The binder covers a shallow, mixed surface on the target, a putative HicB family RNase H-like nuclease from Acidobacteriaceae. One edge strand lies open along its backbone. Beside it runs a helical face where small alanines give way to an aromatic patch, ringed by acidic side chains and a few basic ones. Such a surface offers a binder three things: backbone to pair with, a greasy strip to cover, and charges to answer.

Target sequence: MSQTLEYKGYSGSVLYSADDKILHGRVIGIRDAITYEGTNVRGLEKNFRAAVDEYLQFCEQESKEPDLPFRGTFNVRLGHELHKRAALYAEEHDQKLNRVVHDALEQFLSRS

The binder is a nanobody, numbered here sequentially along the chain shown, not by an antibody scheme. Its starting sequence is the first template: EVQLVESGGGLVQAGGSLRLSCVASGISSRIPNMAWYRQPPGNERDWVATISNFVIINADSVKGRFTVSRDNAKNTLYLQMNSLEPEDTATYYCWDKNLEIWGQGTLVTVSS

Predicted structure:
């Protein structure tokens, strides 16, 4: 069951701050910072949507390309030994390294 | 009368850091939508960074090097500039979107 807000292709987290007694979150999967908060669910959802809209308006006004979430590519740092093992596995099985990583992640994330 | 006053500019060597401040005075006790712009010598004013209640975004040319922040108790907007390059030489202005006013600017000179 999803724990995220969704609007115009952006996903936002929902967290509770016990210290401030407020709901808050941020848009995930992008490099720019978009944050929002609310004292109740309706307010949080309203502010999430407003934050995304404001972000897109600022990008348009400044001719900045908006960050898009979950482009399907990202950089990882595997360390020397794991990188070597993955590359050798890929060569042994006549696969691209990207495919090995994709399949490994898919298998891992499918487990319960 | 509401005024924006920038400070913190000066001469700095390439690779150095500066922290600019923009103090808002007058009847406003909050600075919800503010931005930093800069005007290189002989060029047009360019957008640097924006901060609002929801959004913090930077121009791509300064992402990772500049950080905008604010202190609402002091009615102050900050721009932390790290890893300065000669191309960052400009007069830096703060701008309040809600009041549509500019500060007087503070000169930053980055020597090689």

Structures and outcomes alike are computed, not measured: each verdict on binding reflects how favourable the interface looks in a modelled complex.

In the starting model, CDR2 does most of the work. The binder's Phe54 and Ile56 pair through their backbones with the target strand at Thr35 and Ala33. The Phe54 side chain rests on target Asn47, Ala50 and Ala51, while binder Thr50, Val55 and Ile57 lie towards target Tyr55 and Phe58. Binder Ser52 hydrogen-bonds to target Glu54. At the rim, binder Tyr37 hydrogen-bonds to target Glu62, and binder Asp60 and Lys63 form salt bridges with target Lys64 and Asp32.

### Mutant 1: Phe54 to Met

The swap of Phe54 to Met, in the middle of CDR2, is predicted to be strongly advantageous, and Met54 enters the template. Both backbone hydrogen bonds to target Thr35 survive. The side chain gives up Asn47 and Ala50, keeps Ala51 and gains Glu54. That is no larger a contact than before, so the contacts do not explain the size of the gain.

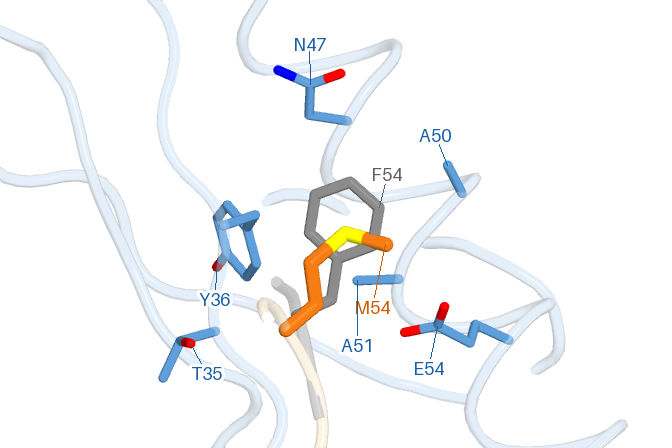
Binder Phe54 to Met beside target Thr35, Asn47, Ala50, Ala51 and Glu54, with the old side chain in gray, the new one in orange and the target's residues in blue. Dashes in these pictures mark polar contacts in a single prediction; a bond that most other predictions lack is treated as absent in the text.

### Mutant 2: Val55 to Tyr with Lys97 to Leu

This mutant pairs Val55 to Tyr in CDR2 with Lys97 to Leu in CDR3. It is far less likely to bind, by the model, and the template stands. Val55 packs against target Glu54, Tyr55 and Phe58, whereas Lys97 only grazes Gln61. The mutant complex is not predicted confidently enough for its contacts to be read. Tyrosine's bulk may be too much for the space valine fills, but the two swaps cannot be separated here.

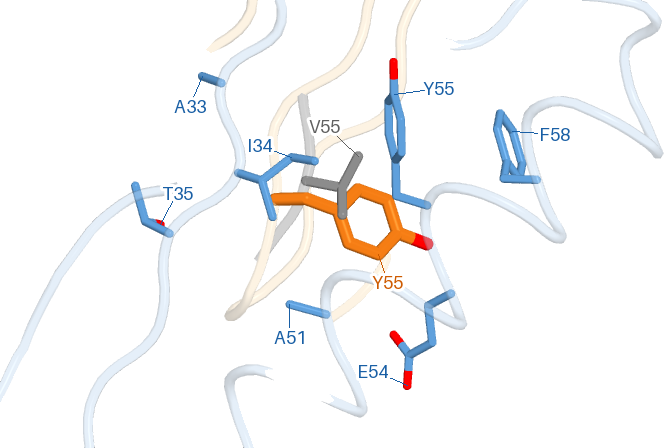
Binder Val55 to Tyr, near target Ile34, Glu54, Tyr55 and Phe58.

### Mutant 3: Thr50 to Met

Swapping Thr50, at the start of CDR2, for Met is predicted to be severely damaging, so threonine stays. Met50 still packs on target Phe58, as threonine does, and binder Trp47 now reaches that ring too. In exchange, binder Ser52 and Val55 lose their contact with Phe58, and Met54 loses Glu54. The longer side chain probably crowds its neighbours off the ring.

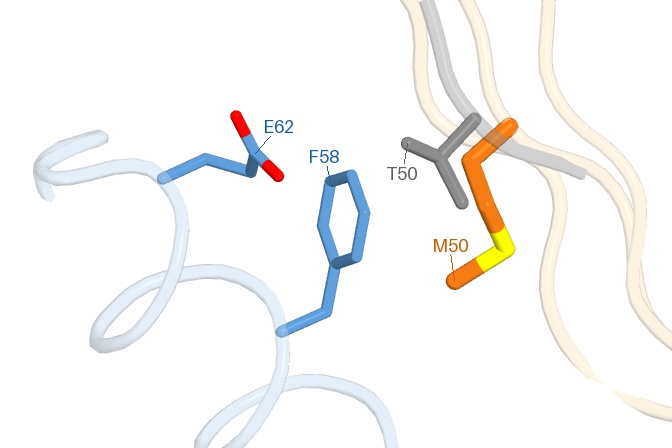
Binder Thr50 to Met, facing target Phe58 and Glu62.

### Mutant 4: Thr50 to Ala

With Thr50 to Ala, the same position is cut down instead of enlarged, and the predicted effect is again strongly negative. The template keeps Thr50 and its packing on target Phe58. No trustworthy placement of the mutant emerges, so its contacts cannot be compared. Alanine is smaller and lacks the hydroxyl, and may leave the ring poorly covered.

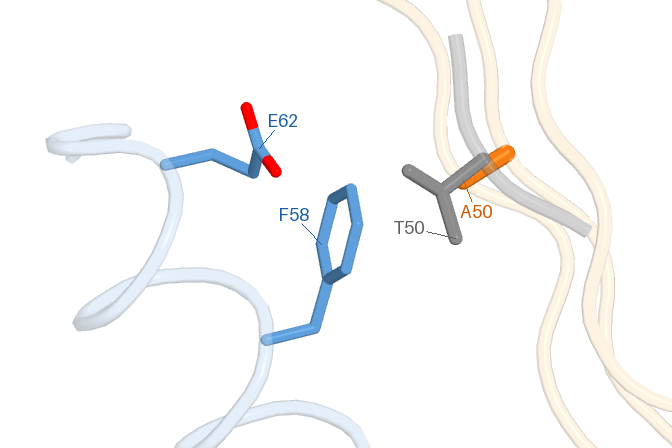
Binder Thr50 to Ala, facing target Phe58 and Glu62.

### Mutant 5: Met54 to Gln

Met54 to Gln is expected to reduce affinity greatly, and methionine is retained. The backbone pairing with target Thr35 is untouched, and the side chain still packs on Ala51, though no longer on Glu54. Since the two side chains are similar in length, the likelier cost is polarity: glutamine brings an amide to an alanine-lined surface and finds no hydrogen bond there.

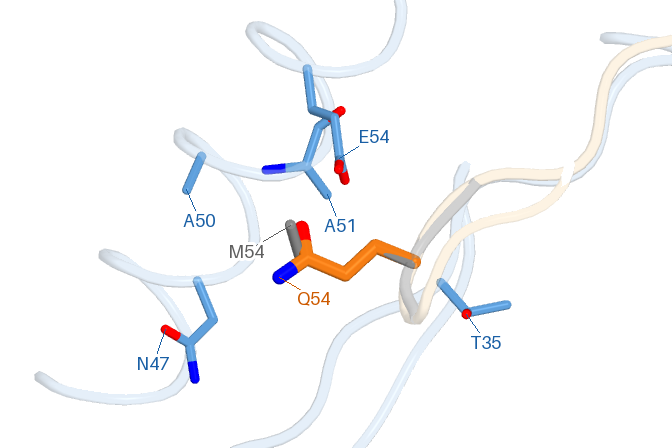
Binder Met54 to Gln, over target Thr35, Asn47, Ala50, Ala51 and Glu54.

### Mutant 6: Ile57 to Thr

At the far end of CDR2, Ile57 to Thr makes the nanobody much less likely to bind, by the model, and is not kept. Ile57 packs on target Asp32, Tyr55, Phe58 and Lys64. Thr57 gains hydrogen bonds to Asp32 and Lys64 but loses its packing on Phe58 and Lys64, and one of Met54's backbone hydrogen bonds to Thr35 goes as well. Greasy cover appears to be worth more here than the new polar contacts.

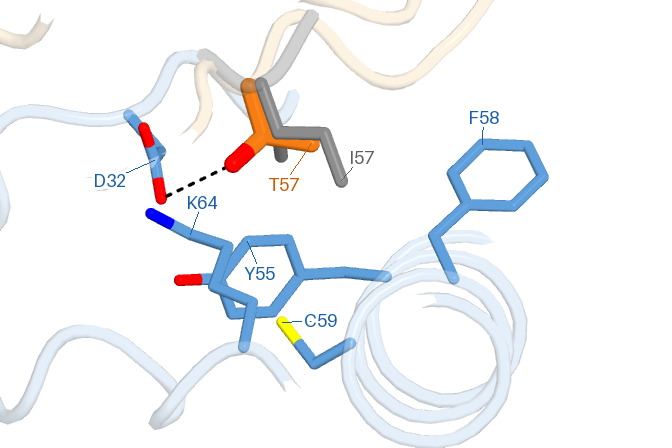
Binder Ile57 to Thr, among target Asp32, Tyr55, Phe58, Cys59 and Lys64.

### Mutant 7: Asn58 to Val

Asn58 to Val is predicted to be tolerated, with no real change in either direction, so the template is left as it is. The residue touches the target only through its backbone, which hydrogen-bonds to target Lys64 before and after. A side chain that makes no contact has, presumably, little to lose.

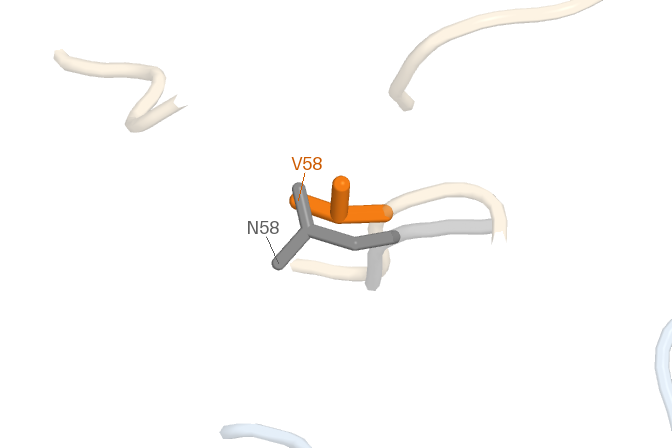
Binder Asn58 to Val, with no target residue close enough to be drawn.

### Mutant 8: Ile56 to Val with Ile57 to Thr

Here Ile56 to Val joins the Ile57 to Thr swap already seen. The pair is predicted to be highly damaging, and neither swap is adopted. In the template, Ile56 pairs by backbone with target Ala33 and packs on it, while Ile57 covers Tyr55 and Phe58. The mutant's pose is too uncertain to interpret. Thr57 is costly by itself, so the result says little about Val56.

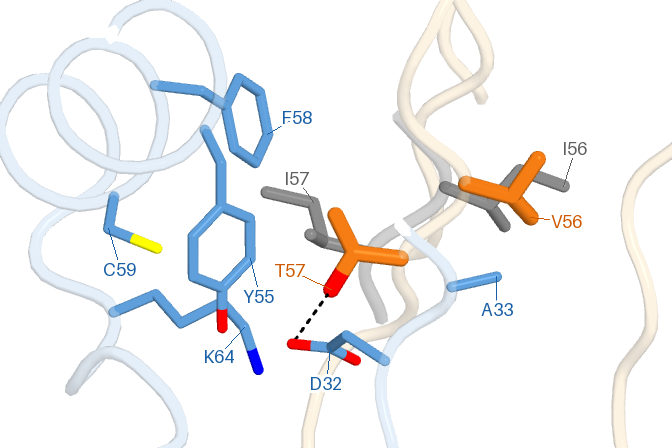
Binder Ile56 to Val and Ile57 to Thr, near target Asp32, Ala33, Tyr55, Phe58 and Lys64.

### Mutant 9: Lys97 to Tyr

In CDR3, Lys97 to Tyr is expected to enhance affinity, and Tyr97 joins Met54 in the template. Lysine has only a glancing contact with target Gln61. Tyrosine packs on Phe58 and hydrogen-bonds to Glu62, and binder Asn33 now meets Phe58 too. Some contacts elsewhere are lost, among them Val55 with Phe58 and the Asn58 backbone hydrogen bond to Lys64. An aromatic ring with a hydroxyl plausibly suits a spot where a phenylalanine sits near an acid.

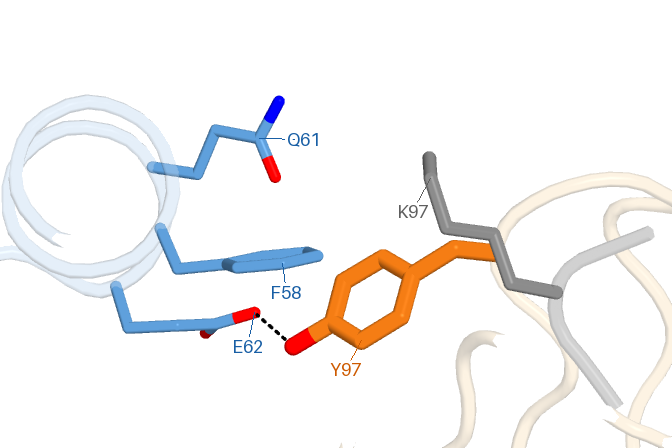
Binder Lys97 to Tyr, at target Phe58, Gln61 and Glu62.

### Mutant 10: Val55 to Tyr with Ile57 to Leu

Val55 to Tyr returns, now alongside Ile57 to Leu. By the model, the double mutant is far less likely to bind, and the template is unchanged. Val55 packs on target Glu54 and Tyr55, and Ile57 on Tyr55, Phe58, Cys59 and Lys64. No reliable set of contacts replaces these. Tyr55 has now appeared in two strongly unfavourable pairs, which makes its bulk suspect, though neither pair isolates it.

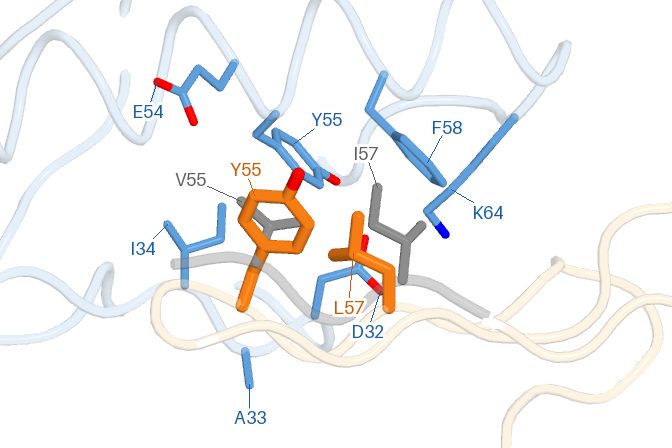
Binder Val55 to Tyr and Ile57 to Leu, near target Ile34, Glu54, Tyr55, Phe58 and Lys64.

### Mutant 11: Ser52 to Gly with Val55 to Ile

Ser52 to Gly and Val55 to Ile together are predicted to be damaging, though less drastically, and both are left out. Gly52 loses serine's hydrogen bond to target Glu54 and its packing on Phe58. Ile55 actually reaches further than valine, adding Ile34 and Phe58, and the backbones of binder residues 53, 54 and 55 all hydrogen-bond to Glu54. The contacts on balance do not account for the decline.

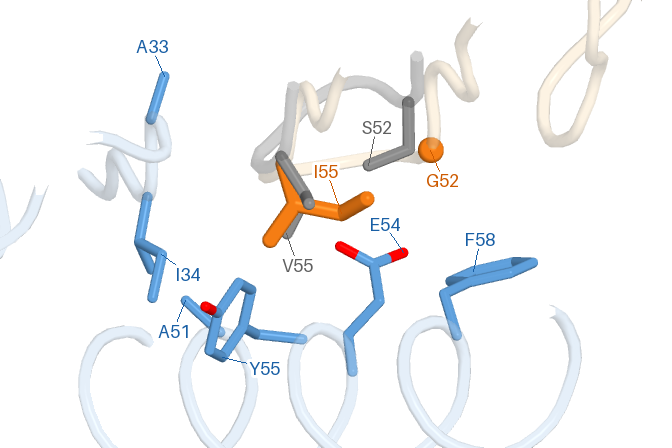
Binder Ser52 to Gly and Val55 to Ile, near target Ile34, Glu54, Tyr55 and Phe58.

### Mutant 12: Val55 to Pro

Val55 to Pro has a strongly negative predicted effect, and valine remains. The model gives no dependable position for the mutant, so the fate of valine's packing on target Glu54 and Tyr55 is unknown. Proline's rigid ring restricts the backbone, which may disturb a loop whose neighbours pair with the target strand.

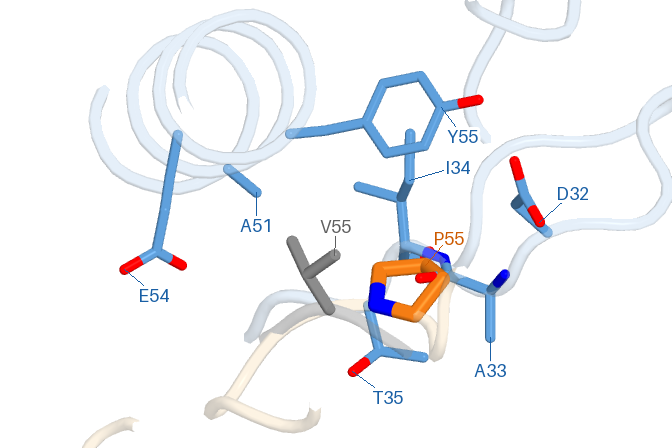
Binder Val55 to Pro, laid onto the earlier design's pose, near target Ile34, Thr35, Glu54 and Tyr55.

### Mutant 13: Ile56 to Lys

Replacing Ile56 with Lys is predicted to be neutral, and the template keeps isoleucine. The backbone pairing with target Ala33 persists, and the lysine side chain also packs on that alanine. The contribution of this position seems to lie mainly in its backbone, which would explain why so different a side chain is accepted.

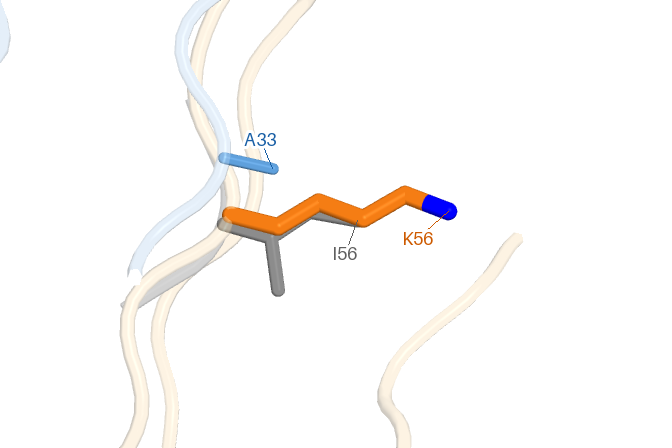
Binder Ile56 to Lys, beside target Ala33.

### Mutant 14: Ile31 to Leu

Ile31 to Leu, in CDR1, leaves predicted binding essentially where it was, and it is not carried forward. Neither side chain holds a steady contact with the target. The swap also trades one greasy residue for another of the same size, so little change would be expected.

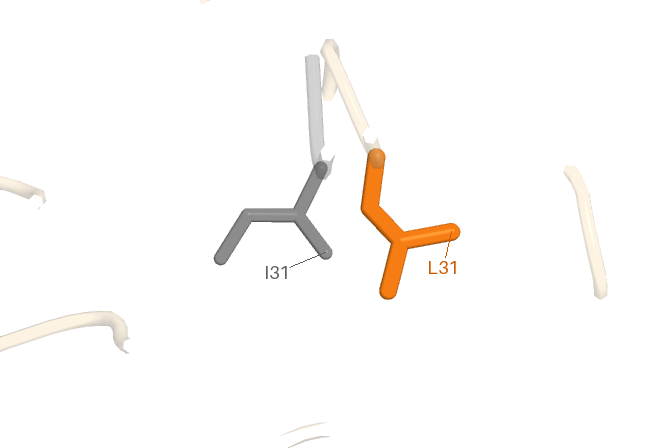
Binder Ile31 to Leu, with no target residue close enough to be drawn.

### Mutant 15: Ser52 to Gly with Met54 to Tyr

Ser52 to Gly comes back, this time with Met54 to Tyr. The pair is predicted to be advantageous, and both swaps enter the template beside Tyr97. Gly52 gives up serine's hydrogen bond to target Glu54. Tyr54 keeps the backbone pairing with Thr35, spreads over Thr35, Tyr36, Asn47, Ala50, Ala51 and Glu54, and hydrogen-bonds to Asn47. The backbones of binder residues 53 to 55 also bond to Glu54, while Lys63 loses a salt bridge with target Asp67. Tyrosine's broad, partly polar ring is a likely source of the gain, but the swaps are not tested apart.

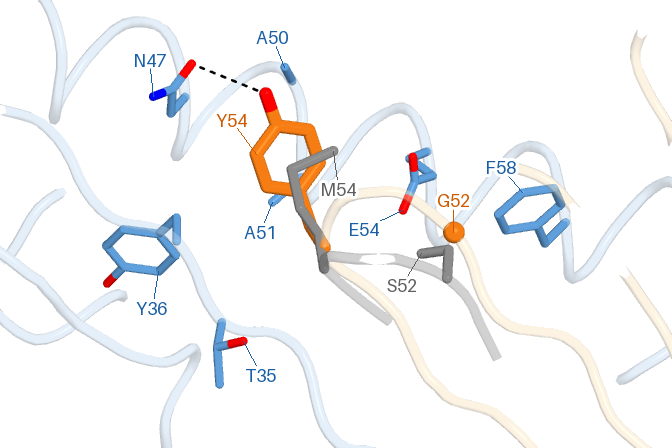
Binder Ser52 to Gly and Met54 to Tyr, across target Thr35, Tyr36, Asn47, Ala50, Ala51 and Glu54.

### Mutant 16: Val55 to Ser

Val55 to Ser is expected to reduce affinity, clearly but not drastically, so valine is kept. Serine holds on to target Ile34 and Tyr55 and to the backbone hydrogen bond with Glu54, and its side chain adds another to the same residue. It loses the packing on Phe58 and Glu54. The smaller, polar side chain probably gives up more greasy cover than its hydrogen bond repays.

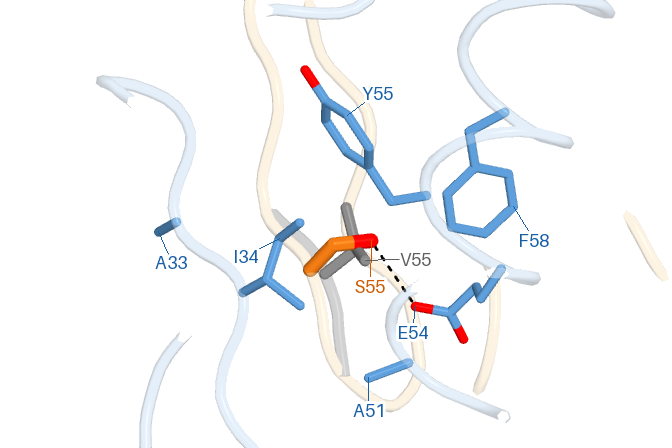
Binder Val55 to Ser, near target Ile34, Glu54, Tyr55 and Phe58.

### Mutant 17: Asn53 to His with Tyr54 to Gln

Asn53 to His and Tyr54 to Gln, taken together, are predicted to be severely damaging, and the template keeps Asn53 and Tyr54. His53 preserves the backbone hydrogen bond to target Glu54. Gln54 still pairs with Thr35 and hydrogen-bonds to the backbone of Asn47, but of tyrosine's wide packing only Ala51 remains. That lost cover is the most visible change, although the effect of His53 is not isolated.

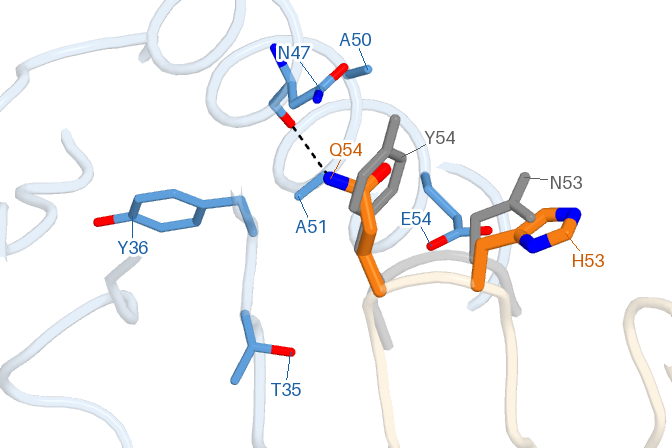
Binder Asn53 to His and Tyr54 to Gln, over target Thr35, Asn47, Ala50, Ala51 and Glu54.

### What this surface asks of a binder

The best design overall is the template with Gly52, Tyr54 and Tyr97, which the model rates as far more likely to bind than the starting nanobody: EVQLVESGGGLVQAGGSLRLSCVASGISSRIPNMAWYRQPPGNERDWVATIGNYVIINADSVKGRFTVSRDNAKNTLYLQMNSLEPEDTATYYCWDYNLEIWGQGTLVTVSS

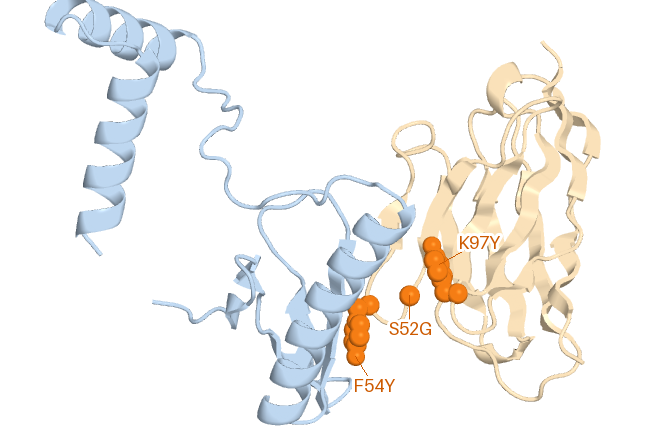
The whole complex, with the target in pale blue, the binder in pale orange and the side chains that differ from the start as orange spheres.

The predictions favor a CDR2 that pairs by backbone with target Ala33 and Thr35 and lays a closely fitted, mostly greasy surface over the helix beside them.

Position 54 carries much of this. It wants a side chain that covers the alanines: methionine is favored over phenylalanine, and tyrosine does better still, though it arrives with Gly52. Glutamine is strongly disfavored alone, and again when paired with His53.

Position 55 wants valine. Serine and proline are each predicted to be worse, and the pairs containing tyrosine or isoleucine also fall short, with the blame unassigned. Position 57 wants isoleucine over target Tyr55 and Phe58. Threonine is costly there, and leucine is tried only beside Tyr55. Position 50 wants threonine, since both a longer and a shorter side chain are predicted to do great harm.

In CDR3, position 97 favors tyrosine, which can cover target Phe58 and hydrogen-bond to Glu62. Gly52 belongs to one favorable pair and one unfavorable pair, so its own value stays open.

Some positions leave room for choice. Position 56 accepts lysine as long as its backbone still pairs with Ala33, and the swaps tried at 31 and 58 change little. What the predictions advise against is polar replacement or altered bulk where CDR2 meets the helix: there, a new hydrogen bond does not make up for lost cover.